Student: A phenylalanine near the end of the last helix, with another just a turn before it, marks this site on an ArnR1-like winged helix-turn-helix domain-containing protein from the TACK group.

The target is: MKKYRSKLKIMSDMLSIIASEGRAGPTKIMYGANLSHERLVRYLNELEERGLIKEVKVEERSFYELTDKGSSFLTELRKLEAFAKAFGVEL

The starting minibinder is: MAFEEEEEESEEDREERRRRIRRQMRALRPMARMYDKFMERFFPGEDPDDVYDLMLDFRRQAMRVKRRILREVREERRRARE

A model of the two together, with the target as the first chain:
């Protein structure tokens, strides 16, 4: 019940880690988003294909940064979540 | 009558419930529009079932709220006919 994460939630978690760090390496994203290595690779590939992140090499190490589209994705998703909370979570 | 009361709903409580109902009813259409715009912008041409997990939960929550509101309205109409 509470441990299930949708595909969209996983993508959002990964993007949020990258946003909070400015850029993030694969290991940081894997642990921060609680992913296996296989799922990490799969979702990184999808995020790149959709243009939400880009890979940046720094001294032969790979990092990921949000694109403008990736930042907009998080902003718009957070708006949806805030709207739902304000109107669907009445005490 | 003796004691099985639930607390009677005060006029202030009834008024607050009506305000809540109106607010929730007004939110349903904008929520659907925001969802549609999000999907159009970030997942154009995609199969909704492949990418919609969070949005499906969002729509399910909206539908549960809508059903609760309609039930309350129906109950108020029944009481008014007495």
């Amino acid at each position: 019940m509470k441990k299930y994460r949708s595909k969209l939630k996983i993508m959002s978690d990964m993007l949020s880690i990258i946003a909070s760090e400015g850029r993030a390496g694969p290991t940081k994203i894997m642990y921060g988003a609680n992913l296996s290595h296989e799922r990490l690779v799969r979702y990184l590939n999808e995020l790149e294909e959709r243009g939400l992140i880009k890979e940046v090499k720094v001294e032969e190490r790979s990092f990921y940064e949000l694109t403008d589209k990736g930042s907009s994705f998080l902003t718009e998703l957070r708006k949806l979540e805030a709207f739902a909370k304000a109107f669907g979570v009445e005490l | 009558m003796a004691f099985e009361e639930e607390e009677e709903e005060s006029e202030e409580d009834r008024e607050e419930r009506r305000r809540r109902i109106r607010r929730q009813m007004r939110a349903l259409r904008p929520m659907a529009r925001m969802y549609d715009k999000f999907m159009e912008r970030f997942f154009p041409g995609e199969d909704p079932d492949d990418v919609y997990d969070l949005m499906l939960d969002f729509r399910r929550q909206a539908m549960r709220v809508k059903r609760r509101i309609l039930r309350e309205v129906r109950e108020e109409r029944r009481r008014a006919r007495e």

How are changes to the binder judged?

Tutor: Each is compared with the parent, the best design so far. All structures and effects on binding are computed from a modelled interface, and none is measured. The starting design has no reliable predicted placement on the target.

Student: What does M31L/L54I/I69L do?

Tutor: Computed binding goes up, and this becomes the parent. The binder now settles into place, with L31 in its first helix against target F83 and A84, and I54 in its second against target K7 and L8. Binder L69 makes no lasting contact. Branched, nonpolar side chains plausibly suit these surfaces, though the credit is shared.

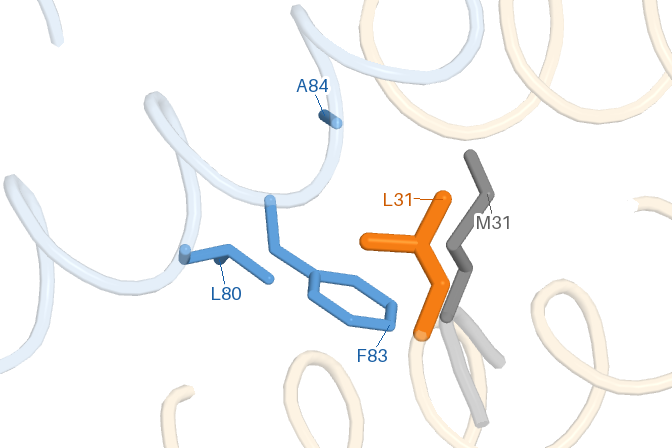
M31L is shown by target L80, F83 and A84, with the old side chain gray, the new one orange and target residues blue. Each close-up shows one of several predicted models, with close polar atoms joined by dashes; the text counts only contacts that most of the models share.

Student: And P30F/I54V?

Tutor: It is a predicted gain, and both changes are kept. F30 meets target F83 as proline did, while V54 trades target K7 for S6 and L91, keeping L8. Binder L28, M55 and F58 pick up target F87, L8 and A84, respectively. Removing a proline may steady the first helix.

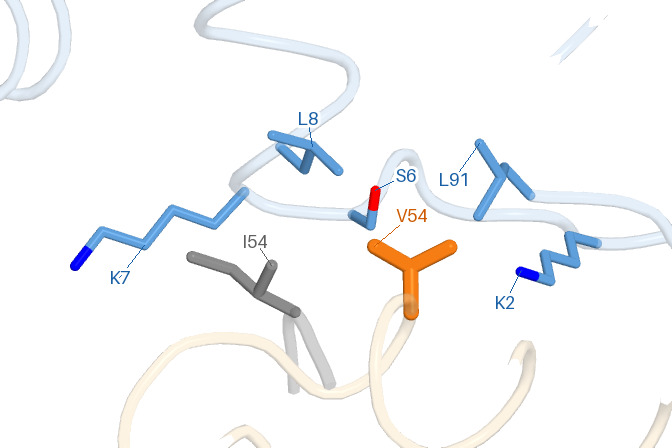
I54V is shown with target S6, K7, L8 and L91.

Student: What about A27R/Q61T?

Tutor: The pair is predicted to be neutral, so the parent stays. R27 lies against target F83 and F87 just as alanine did. T61 still touches target V89 but lacks glutamine's hydrogen bond to the target E90 backbone, at no evident net cost.

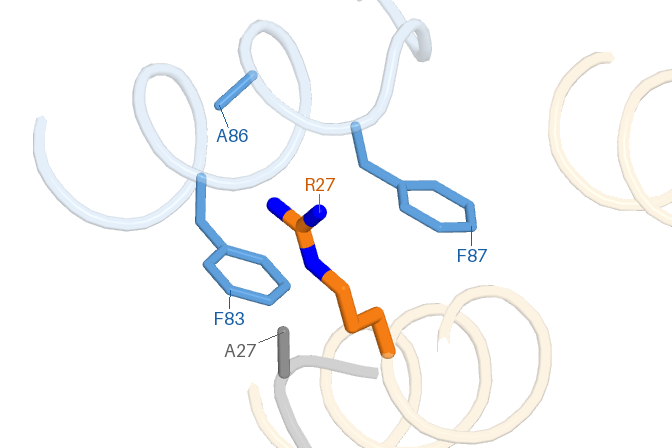
A27R is shown with target F83, A86 and F87.

Student: How does L28T/F38Y fare?

Tutor: It is a large predicted loss, with no dependable placement left. In the parent, L28 touches target F87, and F38 nestles among target F73, E76, L77 and L80. Both changes add a hydroxyl to largely nonpolar surroundings, which may be costly, but either could be responsible.

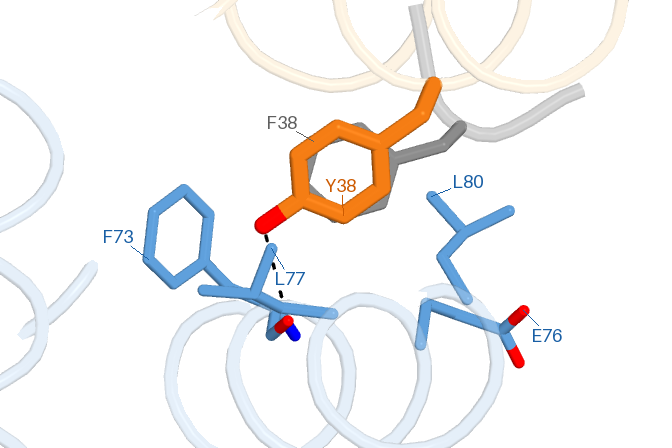
F38Y is shown with target F73, E76, L77 and L80.

Student: What happens with F38S/F42M/F43Y?

Tutor: Computed binding goes down sharply, and again the model cannot place the binder with confidence. Besides F38, this alters F42, which lay along target K69, S72, F73 and E76, and the loop residue F43, which touched target R50 and F73. The aromatic cluster around target F73 probably matters as a group.

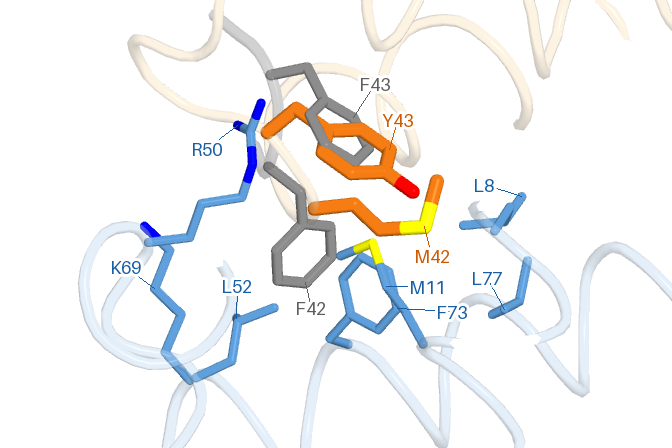
F42M and F43Y, laid onto the parent's pose, are shown near target L8, R50, K69 and F73.

Student: And L28A/V51H?

Tutor: Computed binding holds level, and the parent stands. Alanine still reaches target F87, so position 28 seems not to need leucine's bulk. In the second helix, valine only grazed target K7 and R50, and histidine merely brushes K7.

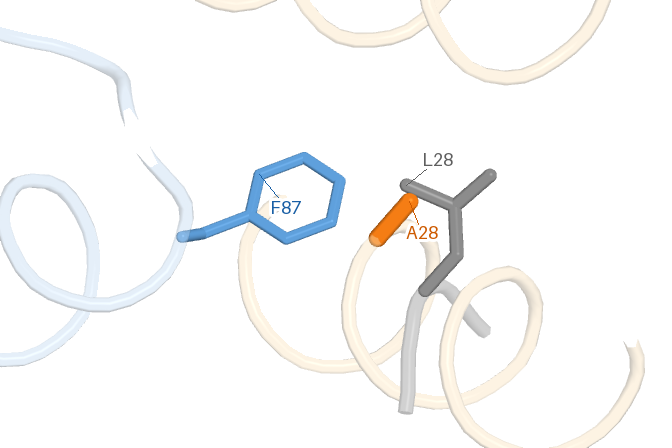
L28A is shown by target F87, with the old binder laid onto the new pose.

Student: What comes of A27M/V54I?

Tutor: This is predicted to be neutral and is not adopted. M27 keeps target F83 and F87, while I54 keeps target L8 but gives up S6 and L91. Since isoleucine returns without a clear penalty, the earlier gain may owe more to replacing P30.

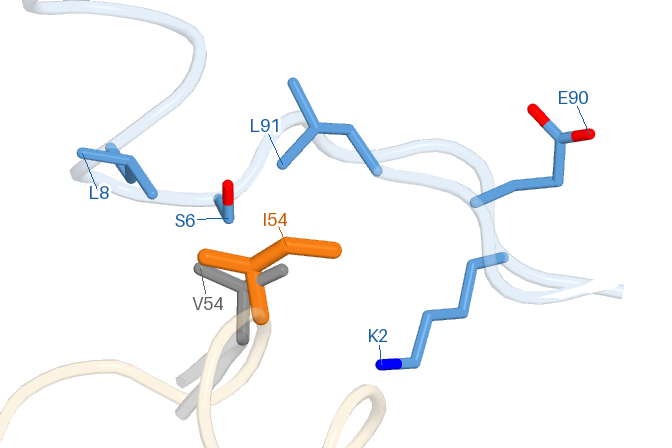
V54I is shown with target S6, L8 and L91.

Student: How about L28F/F42H?

Tutor: It is computed to be unfavorable. F28 still meets target F87, but H42 retains only target F73, losing K69, S72 and E76. Binder R41 swaps a hydrogen bond to target S72 for a salt bridge with E76. The smaller, more polar ring at 42 may cover too little, though the bulkier F28 could also contribute.

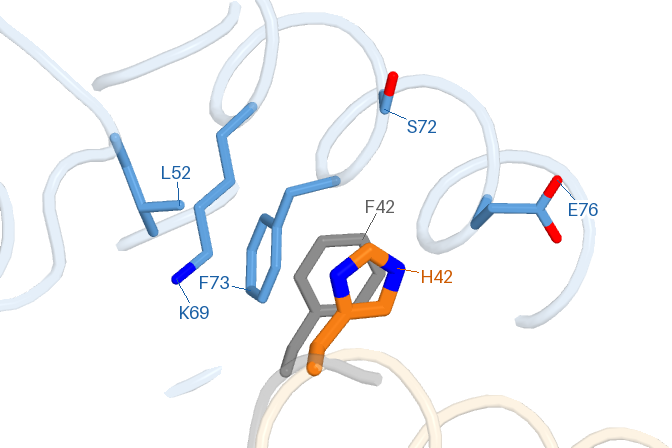
F42H is shown with target K69, S72, F73 and E76.

Student: What does Q24F/M34W/V65W do?

Tutor: It is predicted to diminish binding. F24 loses glutamine's contact with target F87, and W65 only skims F87 and G88, where valine sat against F87. W34 keeps target L80 but not K79 or F83. Binder L28, F38 and V54 also shed contacts, suggesting that these large rings disturb the fit.

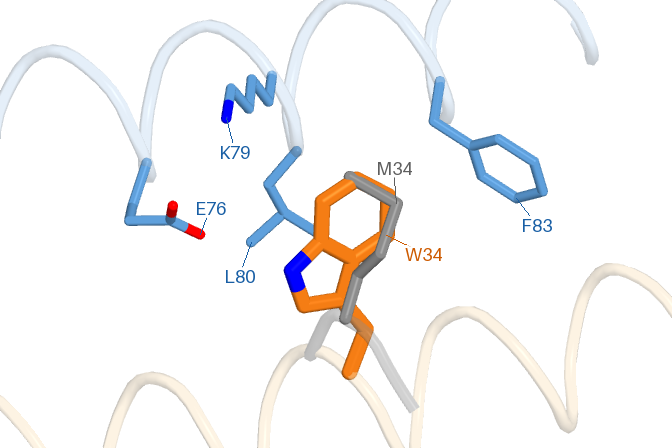
M34W is shown with target K79, L80 and F83.

Student: And F30V/A32V?

Tutor: Computed binding goes up substantially, making this the parent. V30 touches target F83 as phenylalanine did, and position 32 has no persistent target contact before or after. Elsewhere, binder Y35 reaches target L91, R41 pairs with target E76, and the F42 backbone hydrogen-bonds to target R50, while a few other contacts fade. The helix may seat better, but the changed residues' own contacts don't explain the gain.

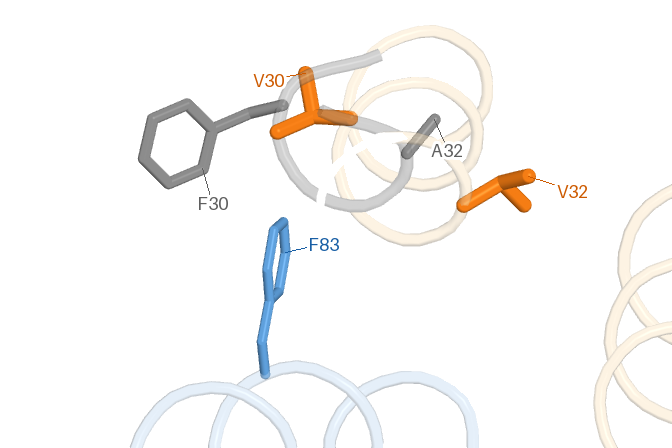
F30V and A32V are shown with target F83.

Student: What about F42Y/D47Y?

Tutor: The pair is predicted to boost binding and is carried forward. Y42 keeps its backbone bond to target R50 and its contacts with L52, K69 and F73. It lets go of target S72 but adds hydrogen bonds to E76 and the F73 backbone. In the binder's loop, Y47 forfeits aspartate's salt bridge with target R50. A ring whose hydroxyl finds partners is the likelier benefit, though it isn't tested alone.

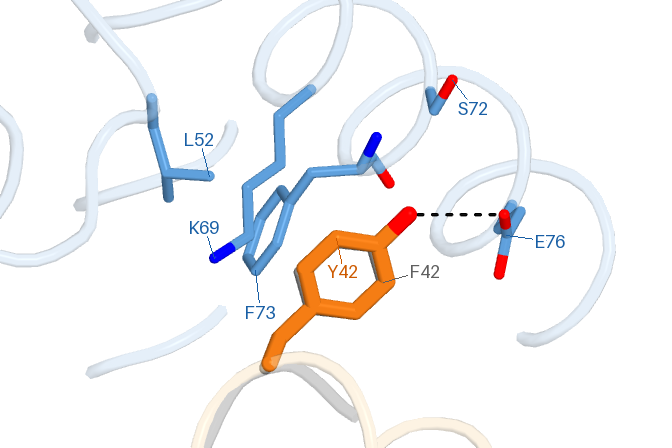
F42Y is shown with target L52, K69, F73 and E76.

Student: How does R23A/E46D/M63P turn out?

Tutor: It is predicted to be strongly deleterious. Binder D46 gains a salt bridge with target R50, and positions 23 and 63 have no regular target contact either way. Yet binder L31 loses target F87, and D50 loses its salt bridge with target K7. Proline lacks a backbone amide hydrogen, so P63 may disrupt the second helix.

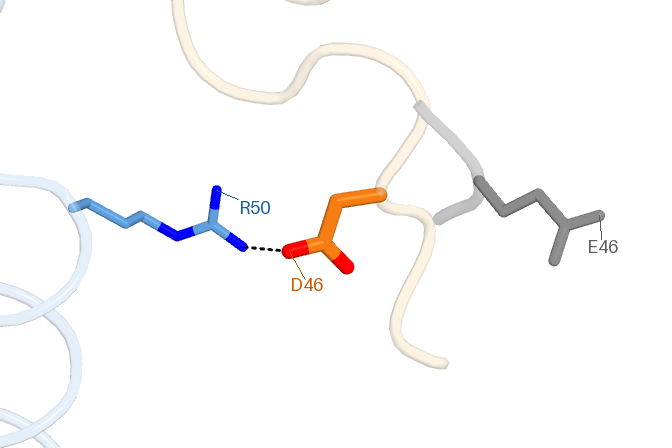
Binder E46D is shown with target R50.

Student: And L28Y/D50E?

Tutor: Computed binding goes down. Y28 stays against target F87. The longer E50, in the second helix, keeps the salt bridge to target K7, adds one to target R42 and hydrogen-bonds to target Y43, while remaining near the like-charged target E46. These richer contacts don't account for the loss.

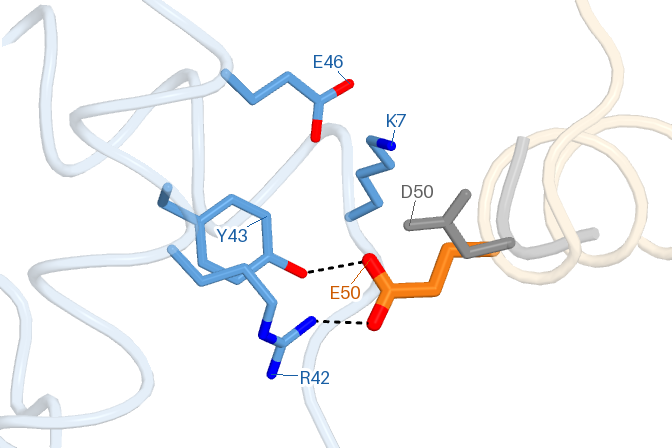
D50E is shown with target K7, R42, Y43 and E46.

Student: What about L28Y/Y42W/D50E?

Tutor: That is a large predicted loss. It differs from the previous trial only by Y42W, so tryptophan appears to add to the damage. W42 still hydrogen-bonds to target E76 but loses target L52 and the bond to the F73 backbone. Y28 remains on target F87, while E50 now scarcely reaches target K7.

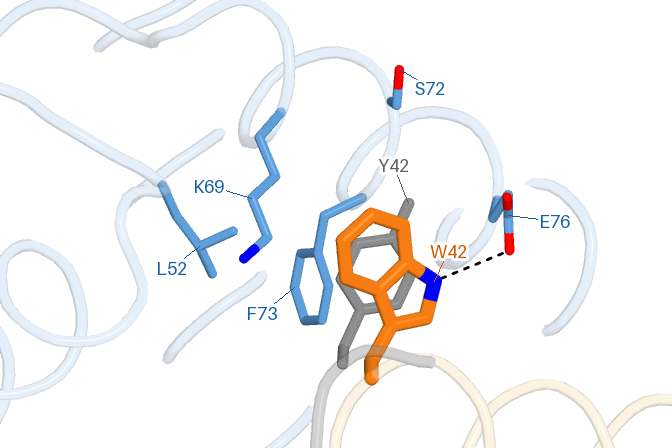
Y42W is shown with target L52, K69, F73 and E76.

Student: What does Q24L/L28Y give?

Tutor: It is computed to be highly unfavorable. L24 only grazes target F87, as glutamine did, Y28 is now reduced to a glancing contact there, and binder A27 loses target F83. Every trial with a ring at 28 has fallen behind, hinting at crowding, though always alongside other changes.

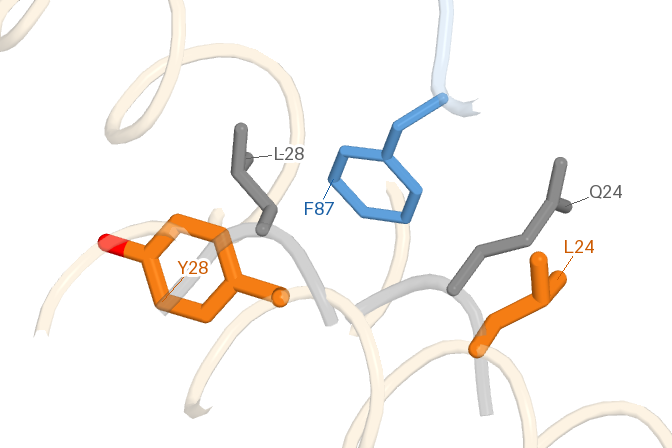
L28Y and Q24L are shown with target F87.

Student: And V30I/K37R?

Tutor: Computed binding is essentially unchanged, so the parent remains. Isoleucine rests on target F83 much as valine does, and neither lysine nor arginine at 37 holds on to the target. Both swaps preserve the side chain's character.

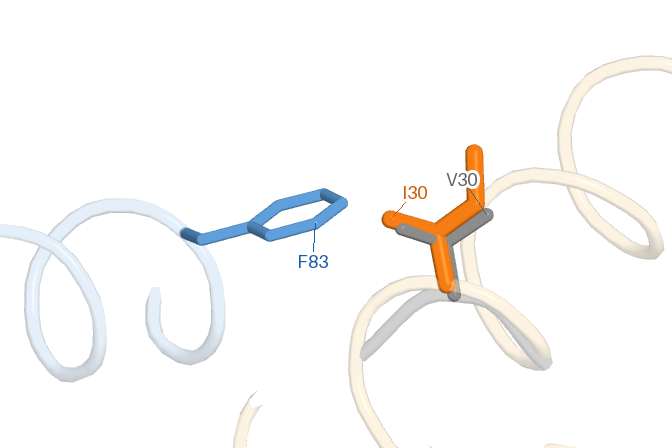
V30I is shown with target F83.

Student: How does M34A/P48V compare?

Tutor: It is predicted to be neutral and is set aside. Methionine covered target L80 and F83, whereas alanine just brushes L80. In the loop, V48 loses proline's faint contact with target R50, which binder E46 now pairs with. Methionine may be dispensable, or the new salt bridge may compensate.

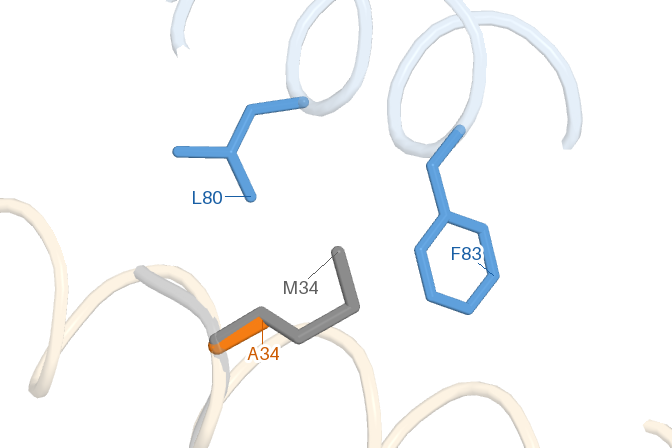
M34A is shown with target L80 and F83.

Student: What about D13G/Y35F/V65A?

Tutor: There is no clear predicted difference, and the parent is retained. F35 meets target L80 and L91 just as tyrosine does, so the hydroxyl seems unnecessary. A65 has less contact with target F87 than valine, and position 13 stays off the interface.

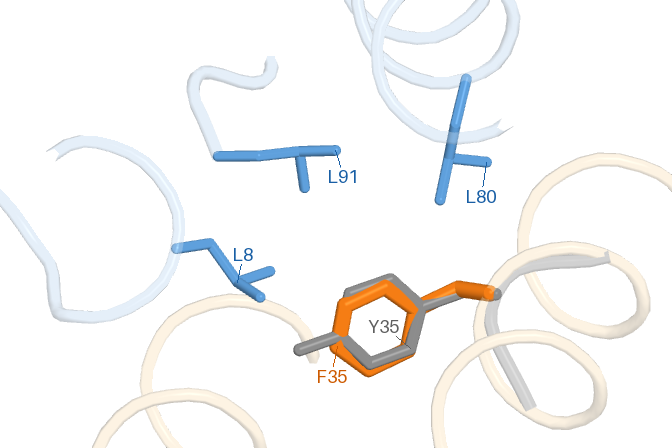
Y35F is shown with target L8, L80 and L91.

Student: And F38L/Q61E?

Tutor: This is predicted to diminish binding greatly. L38 keeps target F73, E76 and L77 but misses L80. E61 loses both target V89 and the hydrogen bond to the E90 backbone, which a carboxylate cannot donate. The binder shifts, with L28 and L31 sliding from target F87 to V89. Since T61 also lacked that bond and was tolerated, the missing ring or the new charge is the likelier cause.

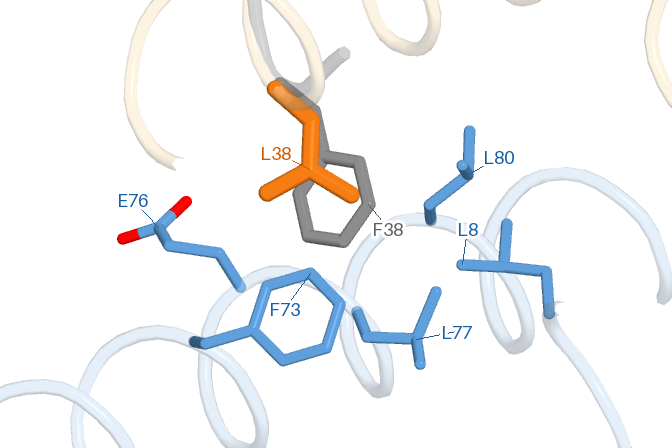
F38L is shown with target F73, E76, L77 and L80.

Student: Which design comes out best overall?

Tutor: The parent formed by F42Y/D47Y, with a confidently modelled interface and far better predicted binding than the start. Its net changes are P30V/M31L/A32V/F42Y/D47Y/L54V/I69L.

Its sequence is: MAFEEEEEESEEDREERRRRIRRQMRALRVLVRMYDKFMERYFPGEYPDDVYDVMLDFRRQAMRVKRRLLREVREERRRARE

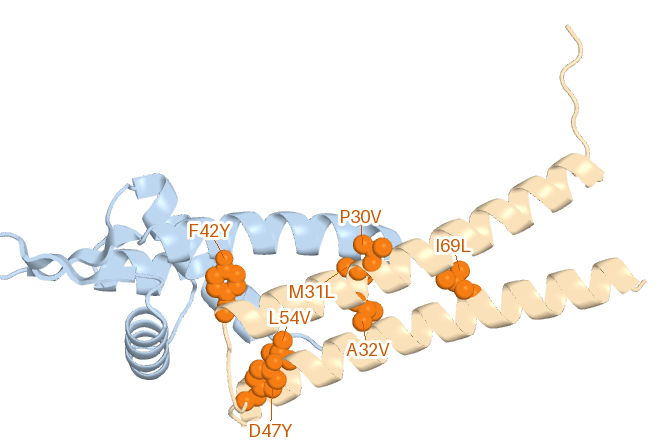
The final complex has the target in pale blue, the binder in pale orange and side chains that differ from the start as orange spheres.

Student: So what does this target want from a binder?

Tutor: The predictions favor a nonpolar first-helix face along the target's last helix. That means leucine at binder 31 and modest side chains at 28 and 30 around target F83 and F87, a ring at 35 by target L80 and L91, and phenylalanine at 38 among target F73, L77 and L80. They favor tyrosine at 42, bonding to target E76 and the F73 backbone, flanked by binder R41 on E76 and binder F43 against target L8, M11 and F73.

In the second helix, the modelled interface uses binder D50 to pair with target K7, a branched side chain at 54 on target L8, and F58 and Q61 near target V89. Binder positions 27, 34 and 65 look tolerant, except perhaps of tryptophan at the latter two.

The predictions argue against rings at 28, replacing F38, histidine or tryptophan at 42, and proline within the second helix, although most of that evidence comes from combined changes.